# Nanobody design against a Helicobacter acylphosphatase

The site on this acylphosphatase, from an unclassified Helicobacter, is a stretch of β-sheet and adjoining loops where hydrophobic side chains lie among amides and carboxylates. A binder has to cover the greasy patches while compensating the polar groups for the water it displaces. Here the binder was a nanobody (VHH).

Target sequence: MTYHILATGKVQGVGFRNMTERLAKLLNLKGTVQNLENGQVEIYINADEKDLESLKASLFEGNSKSRLDKLDCKVIDDIDFEDFVVLR

Starting nanobody: QVQLQESGGGLVQAGGSLRLSCAASGSTSGINEMGWYRQAPGKEREFVATIASYGYTNYADSVKGRFTISRDNAKNTVYLQMNSLKPEDTAVYYCAVRKLVVGRRPRVYYYWGQGTQVTVSS

Predicted starting complex, target first:
């Protein structure tokens, strides 16, 4: 499954993308994470439902600087990612 | 490769309304977000509203309840309905689209319009 995720909150300039990358690599998930011009963070991820829920729970737990208010998630047409990449 | 055509700007009295439109053409496959940003003289460009391809919306606090973003996916067109306009809404409004190009490593591109002036007189 490929998921498109929009994260809303205090999520830019607080290490959120790096945290997402570390979590994705620990779960052996492929995809991308990027800051958006509107202040959100966008994530694409190849995952099953169990790994997606684990990722979401860890993102809500967050780090000492971030505050995640909302994740909007949707299943999309499959994209076969080779790696997990932080995009600029 | 994405061309943006903005329209709907103009001069309006405070309390009035305007509707902005932006049509995307060219290589539009992979557009996953469309939106509006604005820049007043002497200020940095600021986020106004975005809409994801699935309909999720996000608004700047300063415009919530007054502005409504919508899109027509078949026409690749985004709209901004601006109601209860205030002089502080005076700015150049830029349409922007975000495109994901899928490949061995995905790439993301922003495309920006030329802007349309909105002037709200007191």
């Amino acid at each position: 499954m490929t998921y498109h995720i929009l994260a809303t909150g205090k999520v830019q300039g607080v290490g959120f993308r790096n945290m997402t990358e570390r979590l994705a690599k620990l779960l052996n998930l492929k995809g991308t994470v990027q800051n958006l011009e509107n202040g959100q963070v966008e994530i694409y991820i190849n995952a099953d439902e169990k790994d997606l829920e684990s990722l979401k729970a860890s993102l809500f737990e967050g780090n000492s600087k971030s505050r995640l208010d909302k994740l909007d998630c949707k299943v999309i047409d499959d994209i076969d990612f080779e790696d997990f990449v932080v995009l600029r | 490769q994405v061309q943006l055509q903005e329209s709907g700007g103009g001069l309006v009295q405070a309390g009035g309304s305007l509707r902005l439109s932006c049509a995307a053409s060219g290589s539009t496959s992979g557009i996953n977000e469309m939106g509006w940003y604005r820049q007043a003289p002497g200020k940095e460009r600021e986020f106004v509203a975005t809409i994801a391809s699935y309909g999720y919306t996000n608004y700047a606090d300063s415009v919530k309840g007054r502005f409504t973003i919508s899109r027509d996916n078949a026409k690749n067109t985004v709209y901004l309905q601006m109601n209860s306009l205030k002089p502080e809404d005076t700015a150049v409004y830029y349409c922007a689209v975000r495109k994901l190009v899928v490949g061995r490593r995905p790439r993301v591109y922003y495309y920006w319009g030329q802007g349309t002036q909105v002037t709200v007189s007191s």

All structures and outcomes below came from a predictive model, not from measurement, and real binding may differ. Residues are numbered sequentially along each chain, not by an antibody scheme. The starting nanobody, for which no reliable binding mode was predicted, served as the first running best.

## 1. Y54D + L100I

Y54D + L100I underperformed the starting nanobody in silico. The replacements exchanged an aromatic ring in CDR2 for a short carboxylate, and a CDR3 leucine for its β-branched isomer. Neither design settled into a definite position on the target, so there were no contacts to explain the difference.

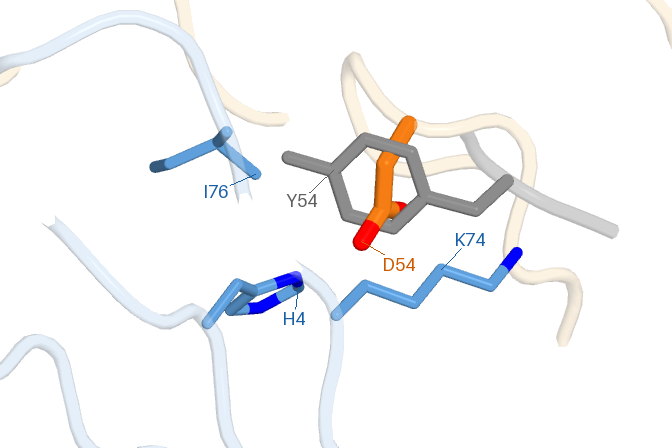
Y54D near target His4, Lys74 and Ile76, with the old side chain in gray, the new one in orange and target residues in blue. Dashes in these pictures mark polar contacts in a single prediction; the text follows the consensus of the predictions, so the two can differ.

## 2. A52E

A52E was predicted to stabilize the complex and became the running best. The nanobody now took up a defined position, with Glu52 of CDR2 resting against target His4 and Leu6. The longer side chain may have reached a part of the sheet that alanine could not. It also brought a negative charge close to target Glu42, so the gain apparently came despite some repulsion.

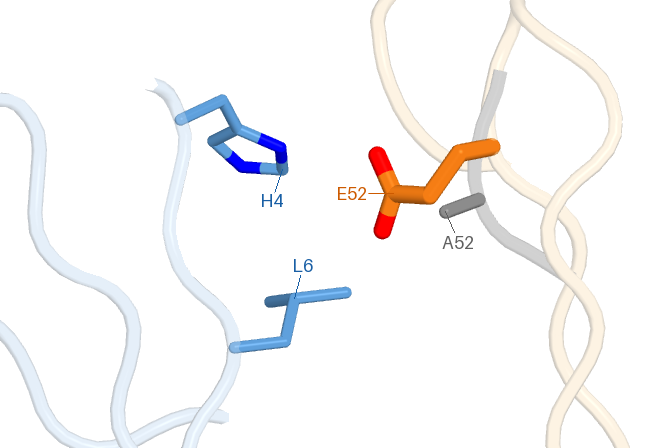
A52E with target His4 and Leu6.

## 3. N58Y + L100N

N58Y + L100N outperformed the running best in silico by a wide margin, and both replacements were carried forward. In CDR2, Asn58 had only grazed target Asn38 and Gln40, whereas Tyr58 lay against both and reached target Thr8. In CDR3, Asn100 kept the contact that leucine had made with target Tyr44 and added hydrogen bonds to target Glu42 and Tyr44. Binder Asn32 meanwhile lost its hydrogen bond to that tyrosine. Broader coverage by the ring and better polar pairing by the amide were both plausible contributors, but their shares could not be separated.

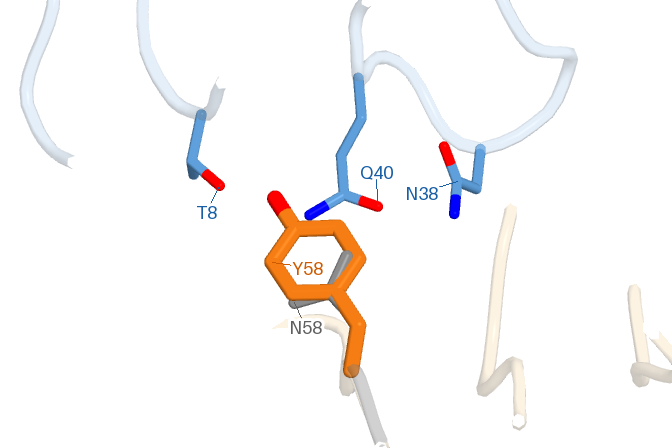
N58Y with target Thr8, Asn38 and Gln40.

## 4. Y56K + N100L

Y56K + N100L was expected to hurt badly. Binder Tyr56, in CDR2, had leaned on target Leu6 and Asp72 and hydrogen-bonded to target Gln40 and Asp72. Lysine might in principle pair with the aspartate, but it lacks the flat ring, and leucine at binder position 100 cannot form the asparagine's side-chain hydrogen bonds. The design had no dependable placement, and either loss could have been responsible.

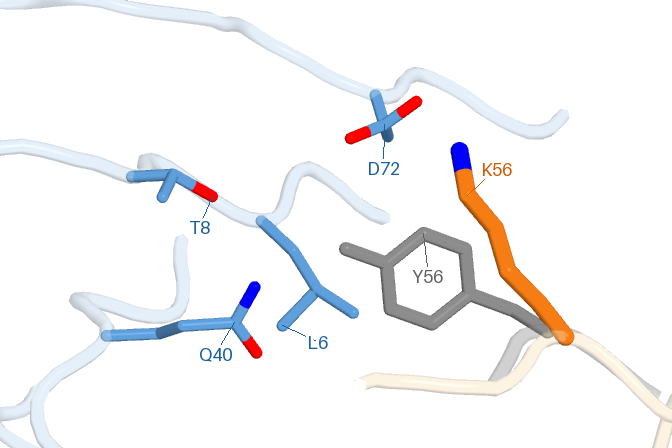
Y56K, laid onto the earlier design's pose, with target Leu6, Thr8, Gln40 and Asp72.

## 5. E33D + Y58N

E33D + Y58N was predicted to destabilize the complex severely. Binder Glu33, in CDR1, had only brushed target Leu36 and Asn38, while binder Tyr58 had covered target Thr8, Asn38 and Gln40. With both shortened, no clear binding mode remained. Removal of the ring seemed the likelier cause, although it was not tested alone.

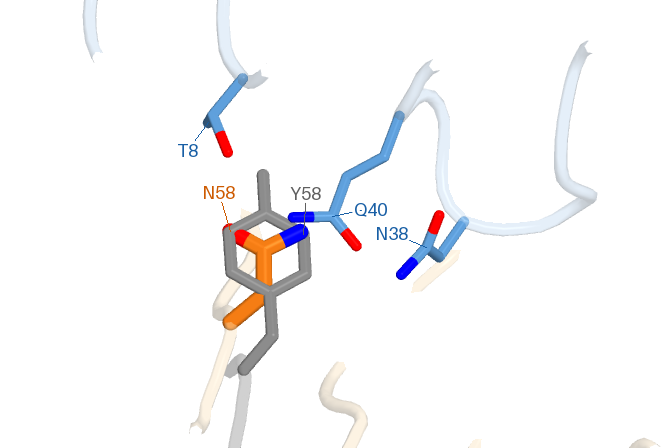
Y58N with target Thr8, Asn38 and Gln40.

## 6. K99Q + V102L

K99Q + V102L was expected to help, and this design became the running best. Both positions lay in CDR3. Binder residue 99 made no lasting contact with the target as either lysine or glutamine. Binder Val102 had touched only target Ile79, but Leu102 spanned target Tyr44, Ile79 and Phe81, and binder Pro106 gained a contact with target Val85. Leucine's extra reach probably suited this hydrophobic patch, though an indirect effect of K99Q could not be excluded.

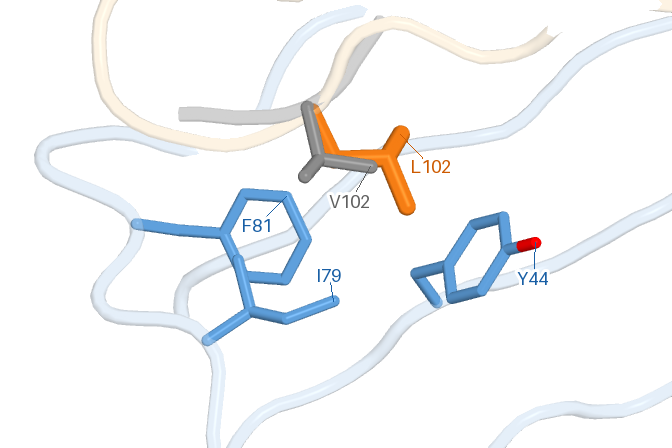
V102L with target Tyr44, Ile79 and Phe81.

## 7. N32L

In silico, N32L greatly underperformed the running best. Asn32 of CDR1 had made only glancing contact with target Tyr44. The leucine lay against target His4 instead, and binder Arg104 gained a salt bridge to target Glu82. These apparent gains did not explain the result. The asparagine may have mattered for the shape of its loop.

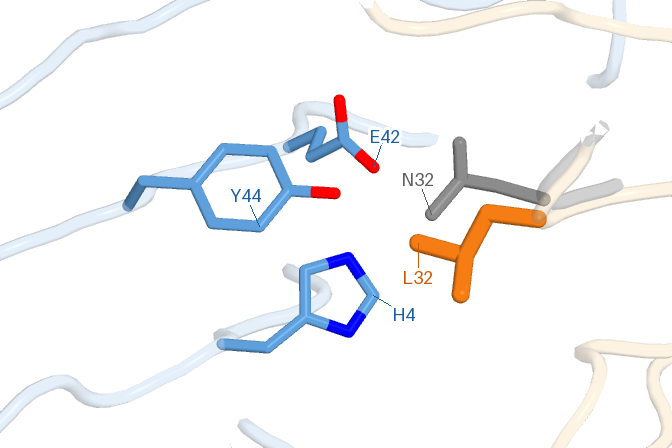
N32L with target His4, Glu42 and Tyr44.

## 8. Y58W + Y110W

A large destabilization was predicted for Y58W + Y110W. Binder Tyr58 had fitted against target Thr8, Asn38 and Gln40, and Tyr110 of CDR3 had rested on target Glu37 while hydrogen-bonding to its backbone. With tryptophans at both positions, the nanobody could no longer be placed with any certainty. Indole is bulkier than phenol and lacks its hydroxyl, so at least one position seemed to need more than just an aromatic ring.

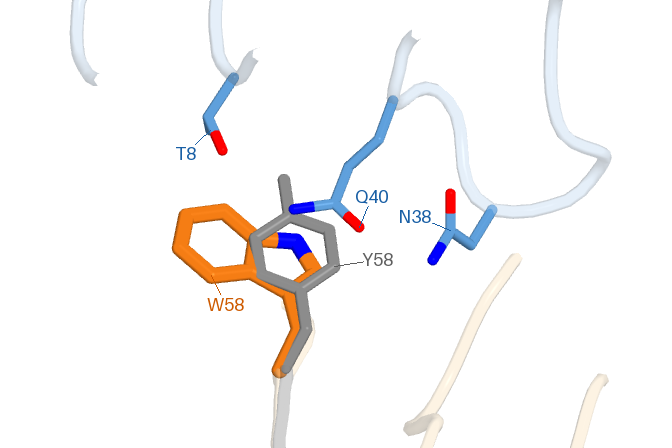
Y58W, superimposed on the earlier design's pose, with target Thr8, Asn38 and Gln40.

## 9. Y54E + L102Q

Y54E + L102Q underperformed heavily in silico. Tyr54 of CDR2 had lain against target His4 and Lys74, with a hydrogen bond to the histidine, and binder Leu102 had covered the hydrophobic patch around target Ile79. The new design had no well-defined position. Losing the ring, adding charge near an already acidic surface and offering an amide to a greasy patch could each have contributed.

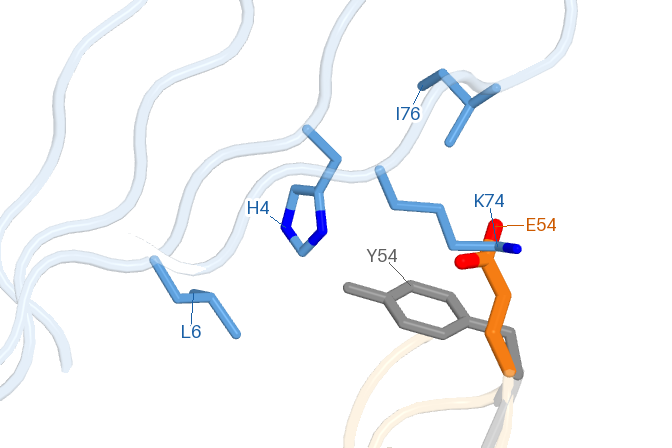
Y54E, laid onto the earlier design's pose, with target His4, Leu6, Lys74 and Ile76.

## 10. R104S

R104S left the predicted stability about the same and was not carried forward. Arginine and serine at this CDR3 position both sat against target Glu82. The arginine had formed no salt bridge there in the running best, which may be why its charge was dispensable.

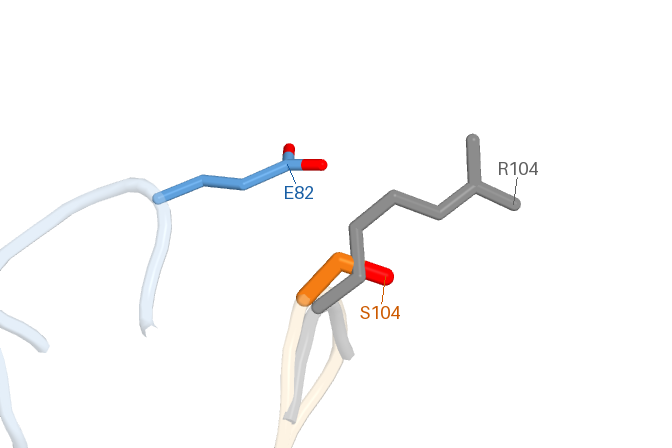
R104S with target Glu82.

## 11. Y54W + R98F

Y54W + R98F was expected to hurt greatly. Arg98 of CDR3 had lain along target Leu36 and formed a salt bridge with target Glu42. After the replacements, the nanobody was modelled in a different orientation. Its residue 54 moved from target His4 and Lys74 to target Asn35, Leu36 and Glu37, and its Phe98 met target Arg88. The new contacts apparently did not make up for the original arrangement.

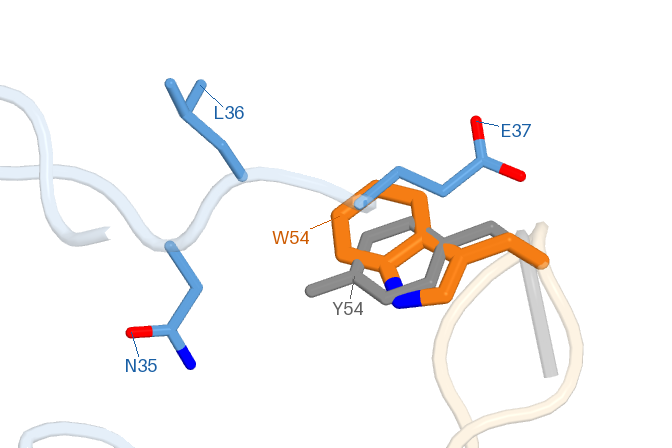
Y54W, with the old binder laid onto the new pose, beside target Asn35, Leu36 and Glu37.

## 12. E33W + T50Q

E33W + T50Q was predicted to destabilize the complex sharply. Thr50 of CDR2 had sat against target Asn38 and hydrogen-bonded to it, while binder Glu33 skimmed target Leu36 and Asn38. Enlarging both left no trustworthy binding mode. Crowding around target Asn38 was a reasonable explanation, but neither replacement could be singled out.

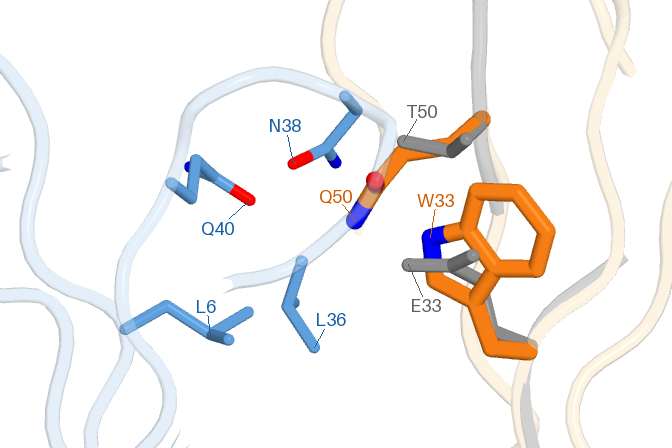
T50Q and E33W, superimposed on the earlier design's pose, with target Leu6, Leu36, Asn38 and Gln40.

## 13. R98Y

R98Y alone fell far short of the running best in silico. The salt bridge to target Glu42 and the contact with target Leu36 disappeared, and the nanobody shifted so that its Tyr98 lay against target Arg88. This echoed the phenylalanine in design 11, now without a second replacement. Binder Arg98 therefore appeared to anchor the orientation, probably through its charge pairing.

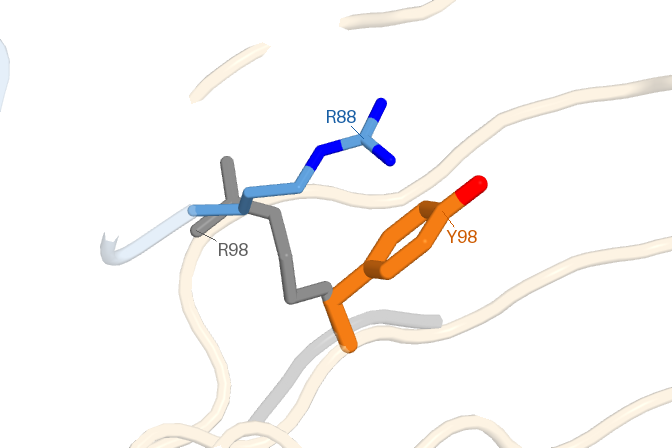
R98Y, with the old binder laid onto the new pose, beside target Arg88.

## 14. Y56S + Y58N

Y56S + Y58N was expected to hurt severely. Binder Ser56 only grazed target Asp72, having lost the tyrosine's hydrogen bonds and its contact with target Leu6. Binder Asn58 reached only target Gln40. Elsewhere, binder Arg45 lost its salt bridge to target Glu37, binder Glu52 left target His4, and binder Leu102 left target Phe81. A new salt bridge from binder Arg104 to target Glu82 and a contact between binder Pro106 and target Phe81 did not compensate. The tyrosine pair seemed to help seat the whole interface.

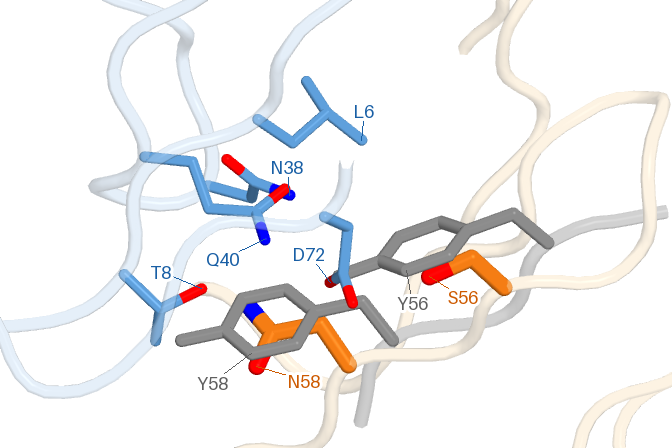
Y58N and Y56S with target Leu6, Thr8, Asn38, Gln40 and Asp72.

## 15. Y56F + G103N

Y56F + G103N underperformed the running best in silico. Binder Phe56 still lay against target Leu6 and Asp72 but, lacking the hydroxyl, made no hydrogen bonds to target Gln40 or Asp72. In CDR3, Asn103 touched target Ile79 and Phe81 only lightly, much as glycine had. Binder Pro106 left target Val85 and took over target Phe81 from binder Leu102, and binder Arg104 formed a salt bridge with target Glu82. The setback was smaller than in the designs that removed the ring at position 56. This suggested that ring and hydroxyl both mattered, although each of these designs carried a second replacement.

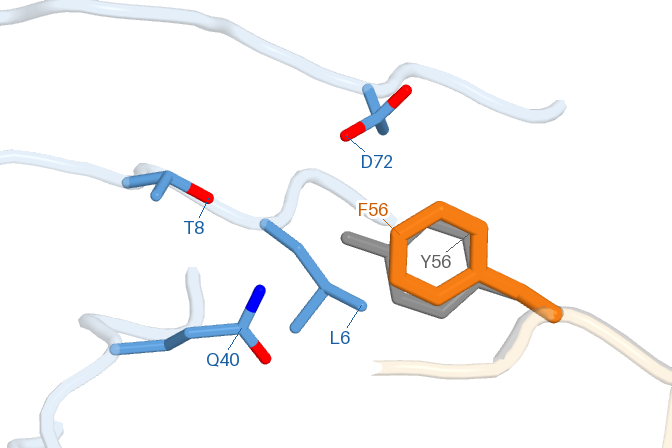
Y56F with target Leu6, Thr8, Gln40 and Asp72.

## 16. R98K + R104N

R98K + R104N was predicted to destabilize the complex strongly. Binder Arg98 had paired with target Glu42 and binder Arg104 had touched target Glu82, but the new design found no settled position. Since position 104 had tolerated serine, R98K was the likelier cause, though it was not isolated. Lysine keeps the charge, so the site may also have required arginine's reach or its flat, hydrogen-bonding guanidinium group.

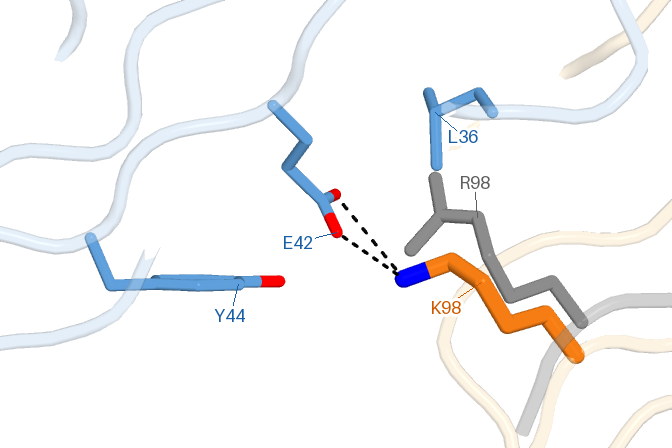
R98K with target Leu36, Glu42 and Tyr44.

## The overall best design

Design 6 was the overall best, carrying A52E + N58Y + K99Q + L100N + V102L. It far outperformed the starting nanobody in silico and had a well-defined predicted interface.

Final nanobody: QVQLQESGGGLVQAGGSLRLSCAASGSTSGINEMGWYRQAPGKEREFVATIESYGYTYYADSVKGRFTISRDNAKNTVYLQMNSLKPEDTAVYYCAVRQNVLGRRPRVYYYWGQGTQVTVSS

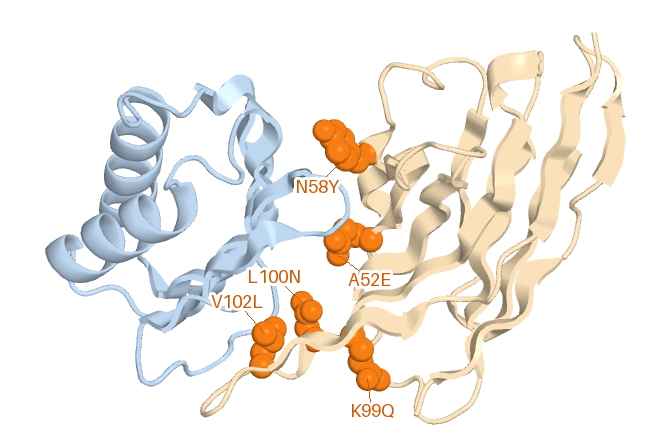
The whole final complex, with the target in pale blue, the binder in pale orange and the side chains that differ from the start as orange spheres.

## What this target wants from a binder

The predictions favored a row of CDR2 tyrosines at positions 54, 56 and 58, whose rings covered the sheet while Tyr54 and Tyr56 also formed hydrogen bonds. Beside them, glutamate was preferred to alanine at binder position 52, and the small, polar Thr50 met target Asn38.

In CDR3, they favored arginine at 98 opposite target Glu42, an amide at 100 hydrogen-bonded to target Tyr44, and leucine at 102 on the patch formed by target Tyr44, Ile79 and Phe81. Binder Pro106 and Val108 added further packing. Binder Tyr110 and the untested framework residues Tyr37, Arg45, Phe47 and Trp112 surrounded target Glu37 and Asn38. Binder position 104 tolerated serine, and a salt bridge there never rescued a design.

The clearest replacements to avoid were R98Y and N32L, each strongly disfavored alone. Paired replacements also argued against shrinking the CDR2 tyrosines, exchanging interface tyrosines for tryptophan, adding bulk around target Asn38, making binder position 102 polar, or treating lysine as equivalent to arginine at binder position 98.